# Designing a minibinder for a Pseudonocardia antibiotic biosynthesis monooxygenase

Target: MICAVVTYRVRPGREDEAVTLFGELTAASAQEPGCLTFRVHRSEEDPQEFLLYERYRDDAGLEAHRSSEHFTTLAVNGLFPLLESREPRLYRPLPDQRSQT

Starting binder: SKAVLELQKLIFGGNFEKKEEEIRKVVEKIDPKEGVNFVKTMMDAMHANAKDPELVEAARRALESGAKLEDLMEFIKKLAKYFKKHLQ

The predicted pose of the binder on its target:
Amino acid sequence: MICAVVTYRVRPGREDEAVTLFGELTAASAQEPGCLTFRVHRSEEDPQEFLLYERYRDDAGLEAHRSSEHFTTLAVNGLFPLLESREPRLYRPLPDQRSQT
Amino acid sequence: SKAVLELQKLIFGGNFEKKEEEIRKVVEKIDPKEGVNFVKTMMDAMHANAKDPELVEAARRALESGAKLEDLMEFIKKLAKYFKKHLQ
Repeated sequence: MICAVVTYRVRPGREDEAVTLFGELTAASAQEPGCLTFRVHRSEEDPQEFLLYERYRDDAGLEAHRSSEHFTTLAVNGLFPLLESREPRLYRPLPDQRSQT
Repeated sequence: SKAVLELQKLIFGGNFEKKEEEIRKVVEKIDPKEGVNFVKTMMDAMHANAKDPELVEAARRALESGAKLEDLMEFIKKLAKYFKKHLQ
């Protein structure tokens, strides 16, 4: 499993457009077999800042997400031009410390 | 265009080294104006302006040549590397 935590900083005045695209991206990503979680959060303190919490089954699930038509149309060509910055960070879960293997 | 969308899917899906010939075939279908626009749009969307000297230089050369095939291929190679490093 791969966890992605992605911060998006949207250009001033483009936040409503971004919210619409985030909603569409979330709906499409939730239909991917390899996408376990896709959730978008807006900062309580800064209306320009958003946090995405994503989980993918494995490396193939993440690759399928990034090669999907909806990622290209909604993220790369839709959201990315509206941003000041985007900072993805990838994580893997620690081994289950209760020995659930 | 369809060719640019197909190209973007190949680039951002990863594994450029295994896909280089497939990417080249798609790039050969892109006219010079589309190629120039692709370079400009990707540099803006990636927020990569002065952050990666190799990508910036590859973009500069592709724009100067009007997106000549080999210059556009080199840009795509650097773009894929940049995306893997900075936008994953």

All structures and binding effects here come from computation, with nothing tested at the bench.

## Step 1

Three binder mutations, M to A at position 42, F to L at 83 and L to T at 87, are predicted to be harmful. Originally, M42 lies against target V76, F83 against target R66 and F71, and L87's backbone hydrogen-bonds to target R86. The variant cannot be placed reliably, perhaps because smaller side chains bury less hydrophobic surface.

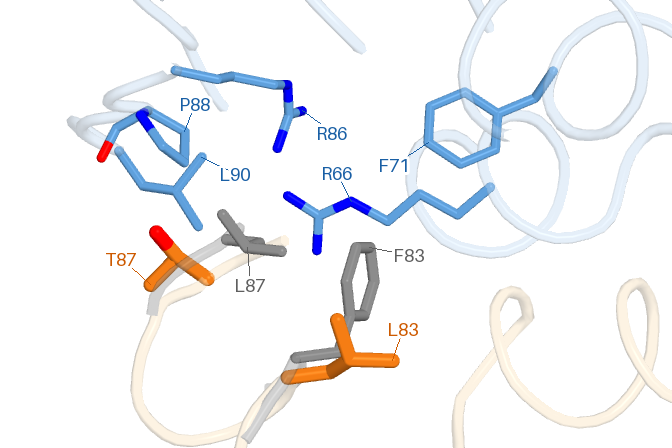
Mutations at binder positions 83 and 87 are overlaid on the earlier pose near target R66, F71 and R86, with old side chains gray, new ones orange and target residues blue. Only one of the repeated predictions is pictured each time, with dashes for its possible hydrogen bonds; a bond that most other predictions lack is treated as absent in the text.

## Step 2

Predicted binding is reduced by Q to M at position 8, H to K at 47, R to E at 60 and H to N at 86. Binder Q8 hydrogen-bonds to target N77, and binder H47 to target F80's backbone; the other two sites make little contact. Methionine is a poor hydrogen-bonder, but with no dependable pose the cause stays open.

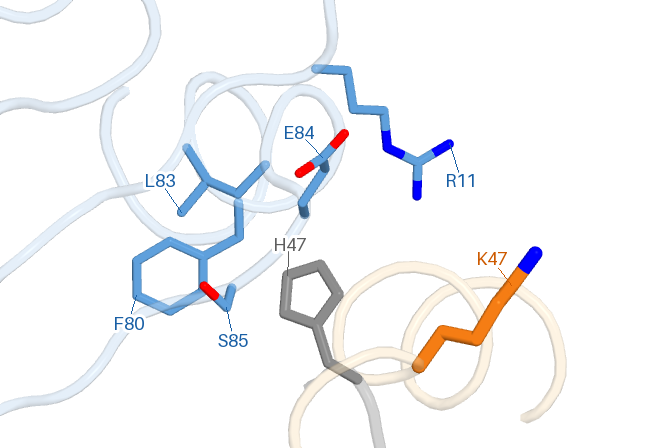
H to K at position 47, overlaid on the earlier pose near target F80 and L83.

## Step 3

With Q to K at position 8, K to H at 9 and G to D at 13, the binder comes out behind in the prediction. Its placement becomes uncertain. In helix 1, binder K9 meets target E69 and G13 grazes target E63, so removing a positive charge and adding a negative one there may be unfavorable.

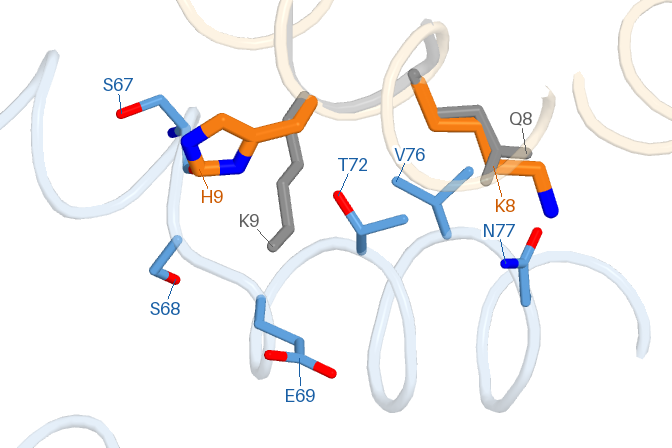
Q to K at position 8 and K to H at 9, overlaid on the earlier pose near target E69 and N77.

## Step 4

Changing F to I at position 12, F to S at 83 and Q to E at 88 is predicted to be deleterious. Binder F12 covers target V76, while F83 and Q88 touch target R66. No clear pose emerges; losing two aromatic rings plausibly outweighs any attraction between the new glutamate and that arginine.

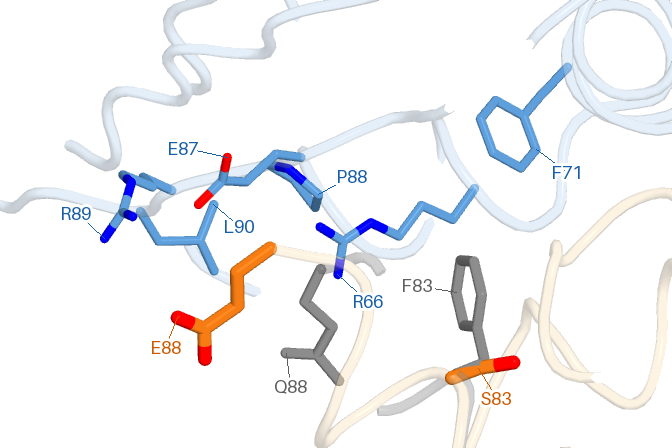
F to S at position 83 and Q to E at 88, overlaid on the earlier pose near target R66 and F71.

## Step 5

V to A at position 56 and K to E at 81 are predicted to be neutral. Neither site consistently touches the target, though binder N15 loses its hydrogen bond to target E63. The starting design remains the running best.

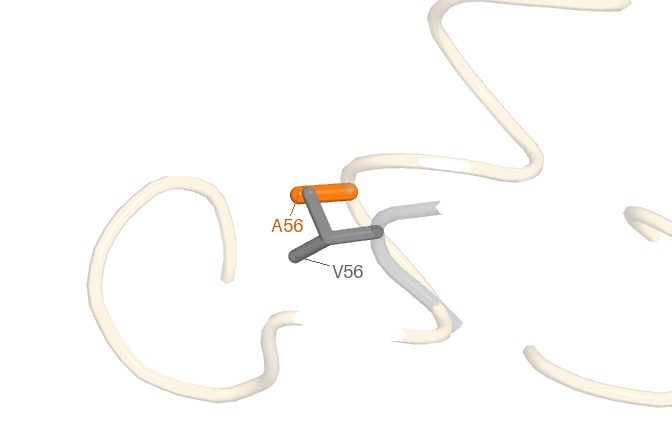
V to A at position 56, with no target residue nearby.

## Step 6

F to Y at both positions 12 and 83 is predicted to be harmful. The original rings rest on target V76 and on target R66 and F71, respectively. The binding mode becomes doubtful, possibly because an added hydroxyl is crowded or buried without a partner.

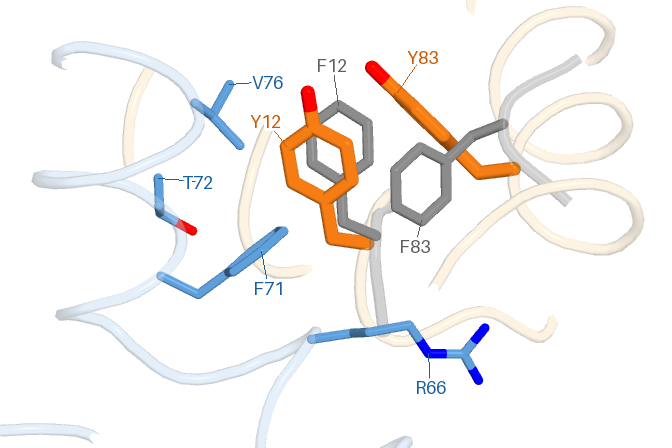
F to Y at positions 12 and 83, with target R66, F71 and V76.

## Step 7

L to K at position 5, Q to E at 8 and G to S at 13 leave the binder behind in the prediction. Binder L5 and Q8 both lie on target T72, and charged replacements may suit its methyl group poorly. The pose is too uncertain to tell.

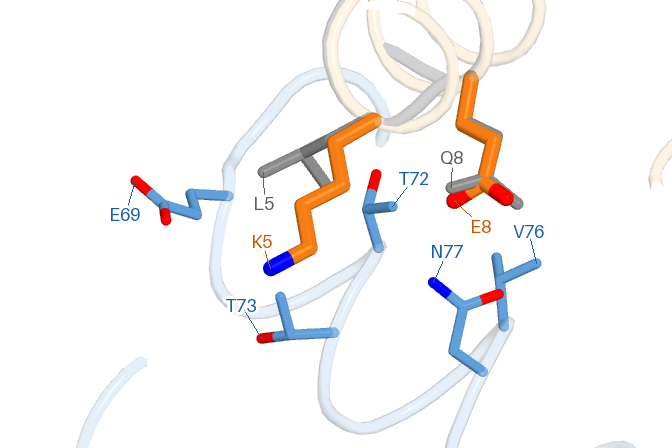
L to K at position 5 and Q to E at 8, overlaid on the earlier pose near target E69 and T72.

## Step 8

Predicted binding is reduced with Q to F at position 8, H to M at 47 and F to A at 83. These remove the groups that hydrogen-bond to target N77 and F80, along with the ring against target F71. No trustworthy pose remains to separate their effects.

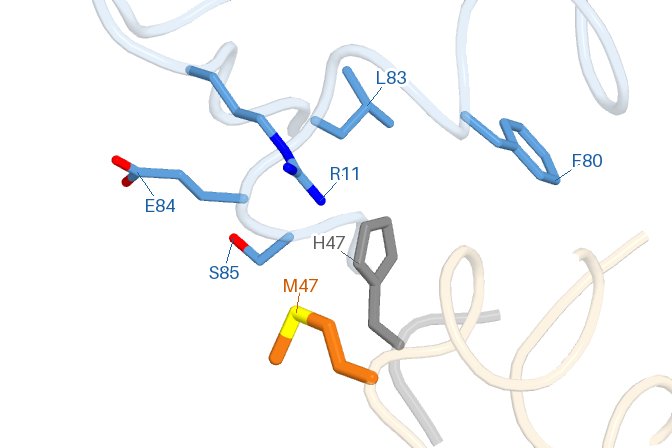
H to M at position 47, overlaid on the earlier pose near target F80 and L83.

## Step 9

L to F at position 5 and V to L at 26 are predicted to be beneficial. Binder F5 keeps leucine's contacts with target E69 and T72 and also reaches T73, while position 26 stays off the interface. The broader ring probably covers the target helix better, although binder M42, L87 and Q88 lose contacts. This variant becomes the running best.

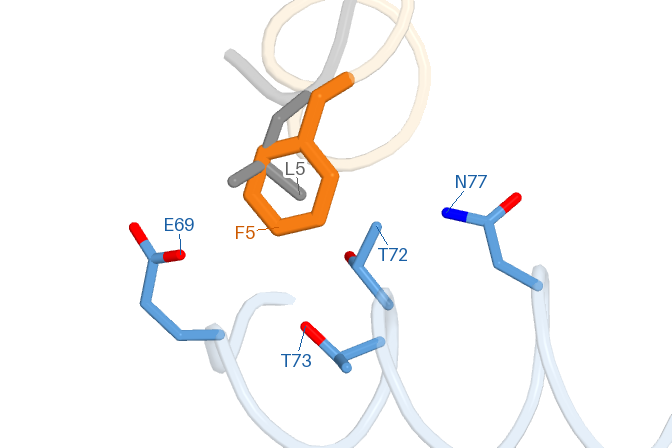
L to F at position 5, with target E69, T72 and T73.

## Step 10

Q to M at position 8 with F to P at 83 is predicted to be very harmful. Binder contacts with target T72, N77 and R66 give way to an unresolved pose. Proline lacks a backbone NH and may disrupt the binder's helix 5.

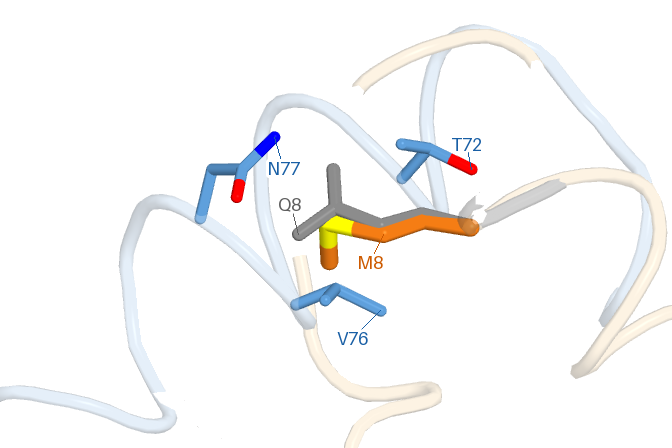
Q to M at position 8, overlaid on the earlier pose near target T72 and N77.

## Step 11

Predicted binding is improved by K to R at position 9, F to W at 83 and H to N at 86. Binder R9 trades lysine's salt bridge with target E69 for a hydrogen bond to target S67's backbone. Where F83 in the running best leans only on target R66, W83 also reaches target F71, F80 and R86, a mix of aromatic and cationic groups that should suit an indole. Position 86 still only brushes target P88. All three mutations carry forward.

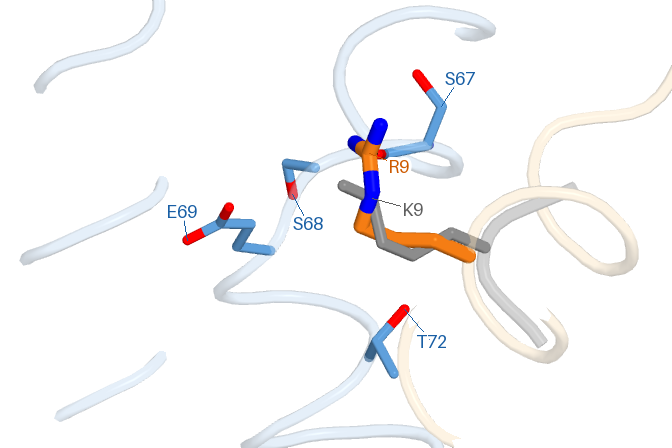
K to R at position 9, with target S67, S68 and E69.

## Step 12

The prediction puts the binder far behind after F to Y at position 5, N to D at 15 and H to T at 47. No convincing pose is found. Binder N15 hydrogen-bonds to target E63, which aspartate would likely repel, and tyrosine adds a hydroxyl to the ring lying along target E69, T72 and T73.

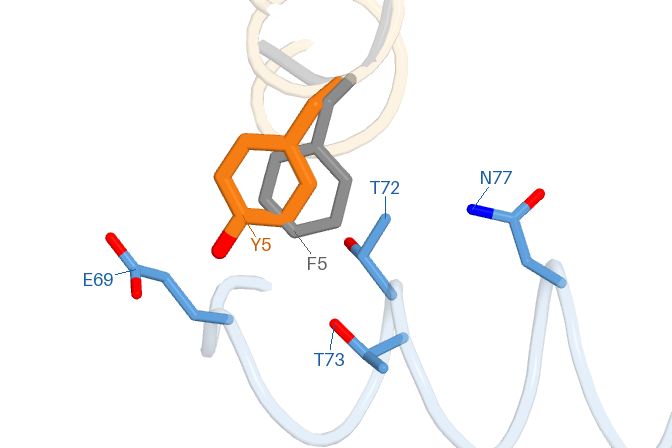
F to Y at position 5, overlaid on the earlier pose near target E69, T72 and T73.

## Step 13

D to S at position 31, N to E at 37 and A to G at 50 leave predicted binding essentially unchanged. None of these sites steadily contacts the target. Binder M46 and H47 regain contacts with target F80 and L83, but the running best stands.

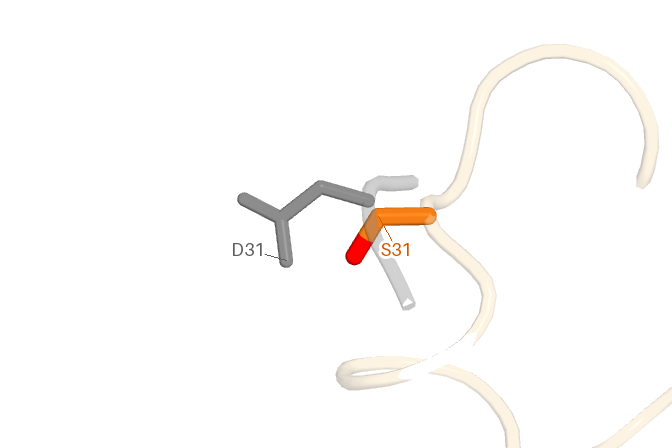
D to S at position 31, with no target residue nearby.

## Step 14

F to L at position 5, R to Q at 9 and L to I at 87 are predicted to be deleterious. Binder Q9 preserves the hydrogen bond to target S67, and position 87 remains peripheral. However, L5 falls short of target T73 and W83 loses target R86, losses that gains along the binder's helix 3 apparently do not offset.

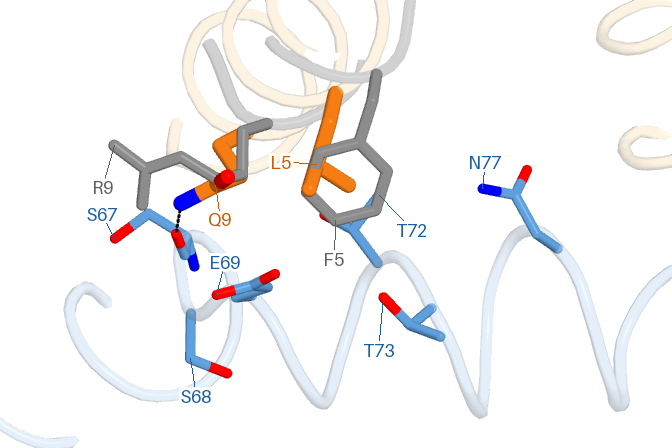
F to L at position 5 and R to Q at 9, with target S67, E69 and T73.

## Step 15

Four mutations together are predicted to be helpful: E to K at position 22, A to G at 50, K to E at 51 and Y to F at 82. None makes steady target contact, so the effect seems indirect. Binder A45 now meets target P81, and binder A48 and N49 hydrogen-bond to target R86, suggesting that the loop after helix 3 settles differently. The running best takes all four.

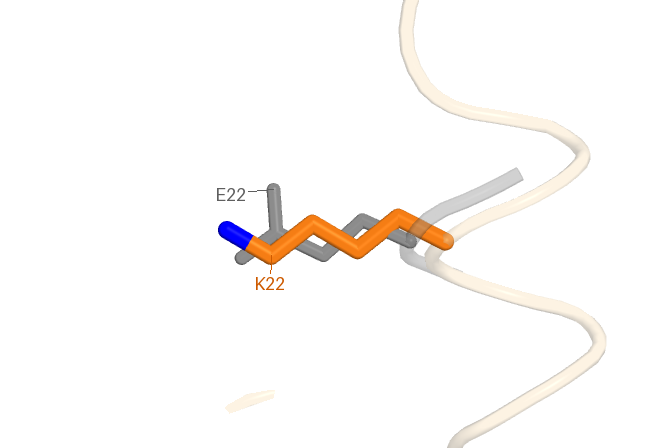
E to K at position 22, with no target residue nearby.

## Step 16

Predicted binding is reduced by F to K at position 5, R to K at 9 and, away from the interface, E to K at 20. Binder K5 and K9 both form salt bridges with target E69, but position 5 loses target T72 and T73, and position 9 loses the bond to target S67. Exposed charge pairs seem a poor exchange for those contacts.

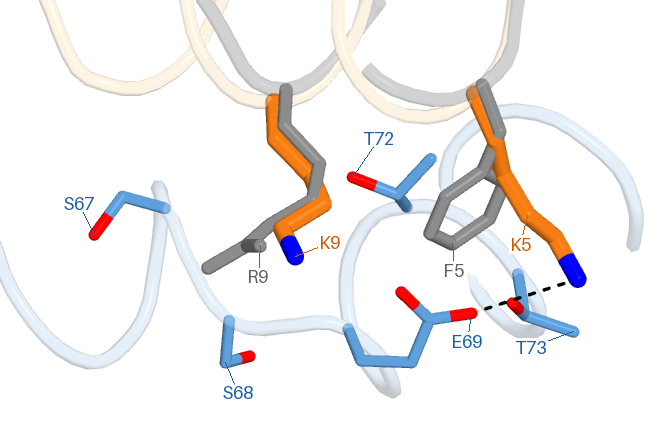
F to K at position 5 and R to K at 9, with target S67, E69 and T72.

## Step 17

Q to R at position 8, R to N at 9, N to Y at 15 and N to A at 86 are predicted to be strongly deleterious. The variant has no reliable placement. Arginine may crowd target T72 and N77, while asparagine at 9 may be too short to reach target S67.

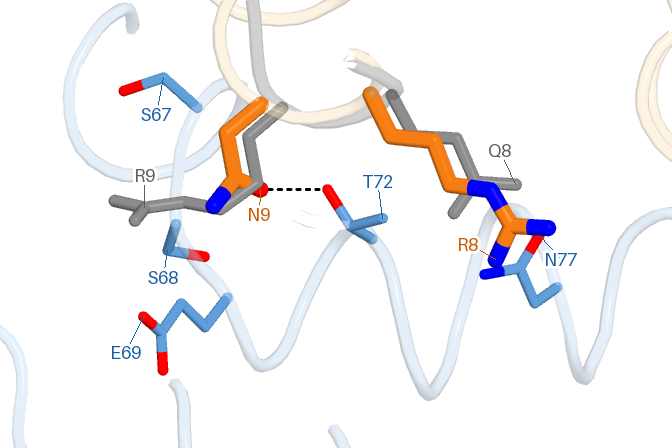
Q to R at position 8 and R to N at 9, with target S67, T72 and N77.

## Step 18

With Q to T at position 8 and L to F at 69, the binder comes out ahead in the prediction. Binder T8 still touches target T72 but drops the hydrogen bond to target N77, which therefore appears dispensable. Binder R9 shifts from target T72 onto S67 and S68, and binder F69 stays off the interface. The smaller threonine may let helix 1 seat better, though neither mutation is tried alone. Both are kept.

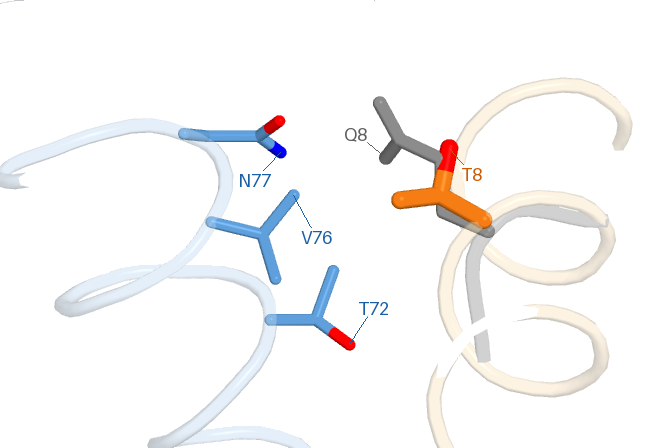
Q to T at position 8, with target T72, V76 and N77.

## The final design

The step 18 variant is the best overall, with a confidently modelled interface and predicted binding greatly improved over the start.

Final binder: SKAVFELTRLIFGGNFEKKEEKIRKLVEKIDPKEGVNFVKTMMDAMHANGEDPELVEAARRALESGAKFEDLMEFIKKLAKFWKKNLQ

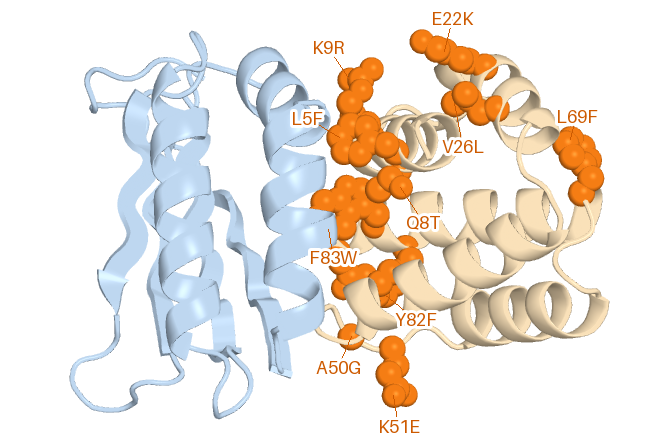
The final complex, with the target pale blue, the binder pale orange and side chains that differ from the start as orange spheres.

## What the predictions favor

Along the target's helical surface, the predictions favor binder F5 over target E69 and T72, a compact T8 beside T72, and F12 on V76. Binder R9 and G13 hydrogen-bond to target S67, and N15 to target E63.

The other side favors a large aromatic at binder position 83, with tryptophan against target F71, F80 and R86, and L87 nearby on target R66. Binder H47, A48 and N49 add hydrogen bonds to target L83 and R86.

Variants fare worse with small residues or proline at 83, tyrosine at 5, 12 or 83, bulky or charged replacements at 8, or lysine at 5 despite its salt bridge. Because the mutations come in groups, these are trends, and no single substitution is proven responsible.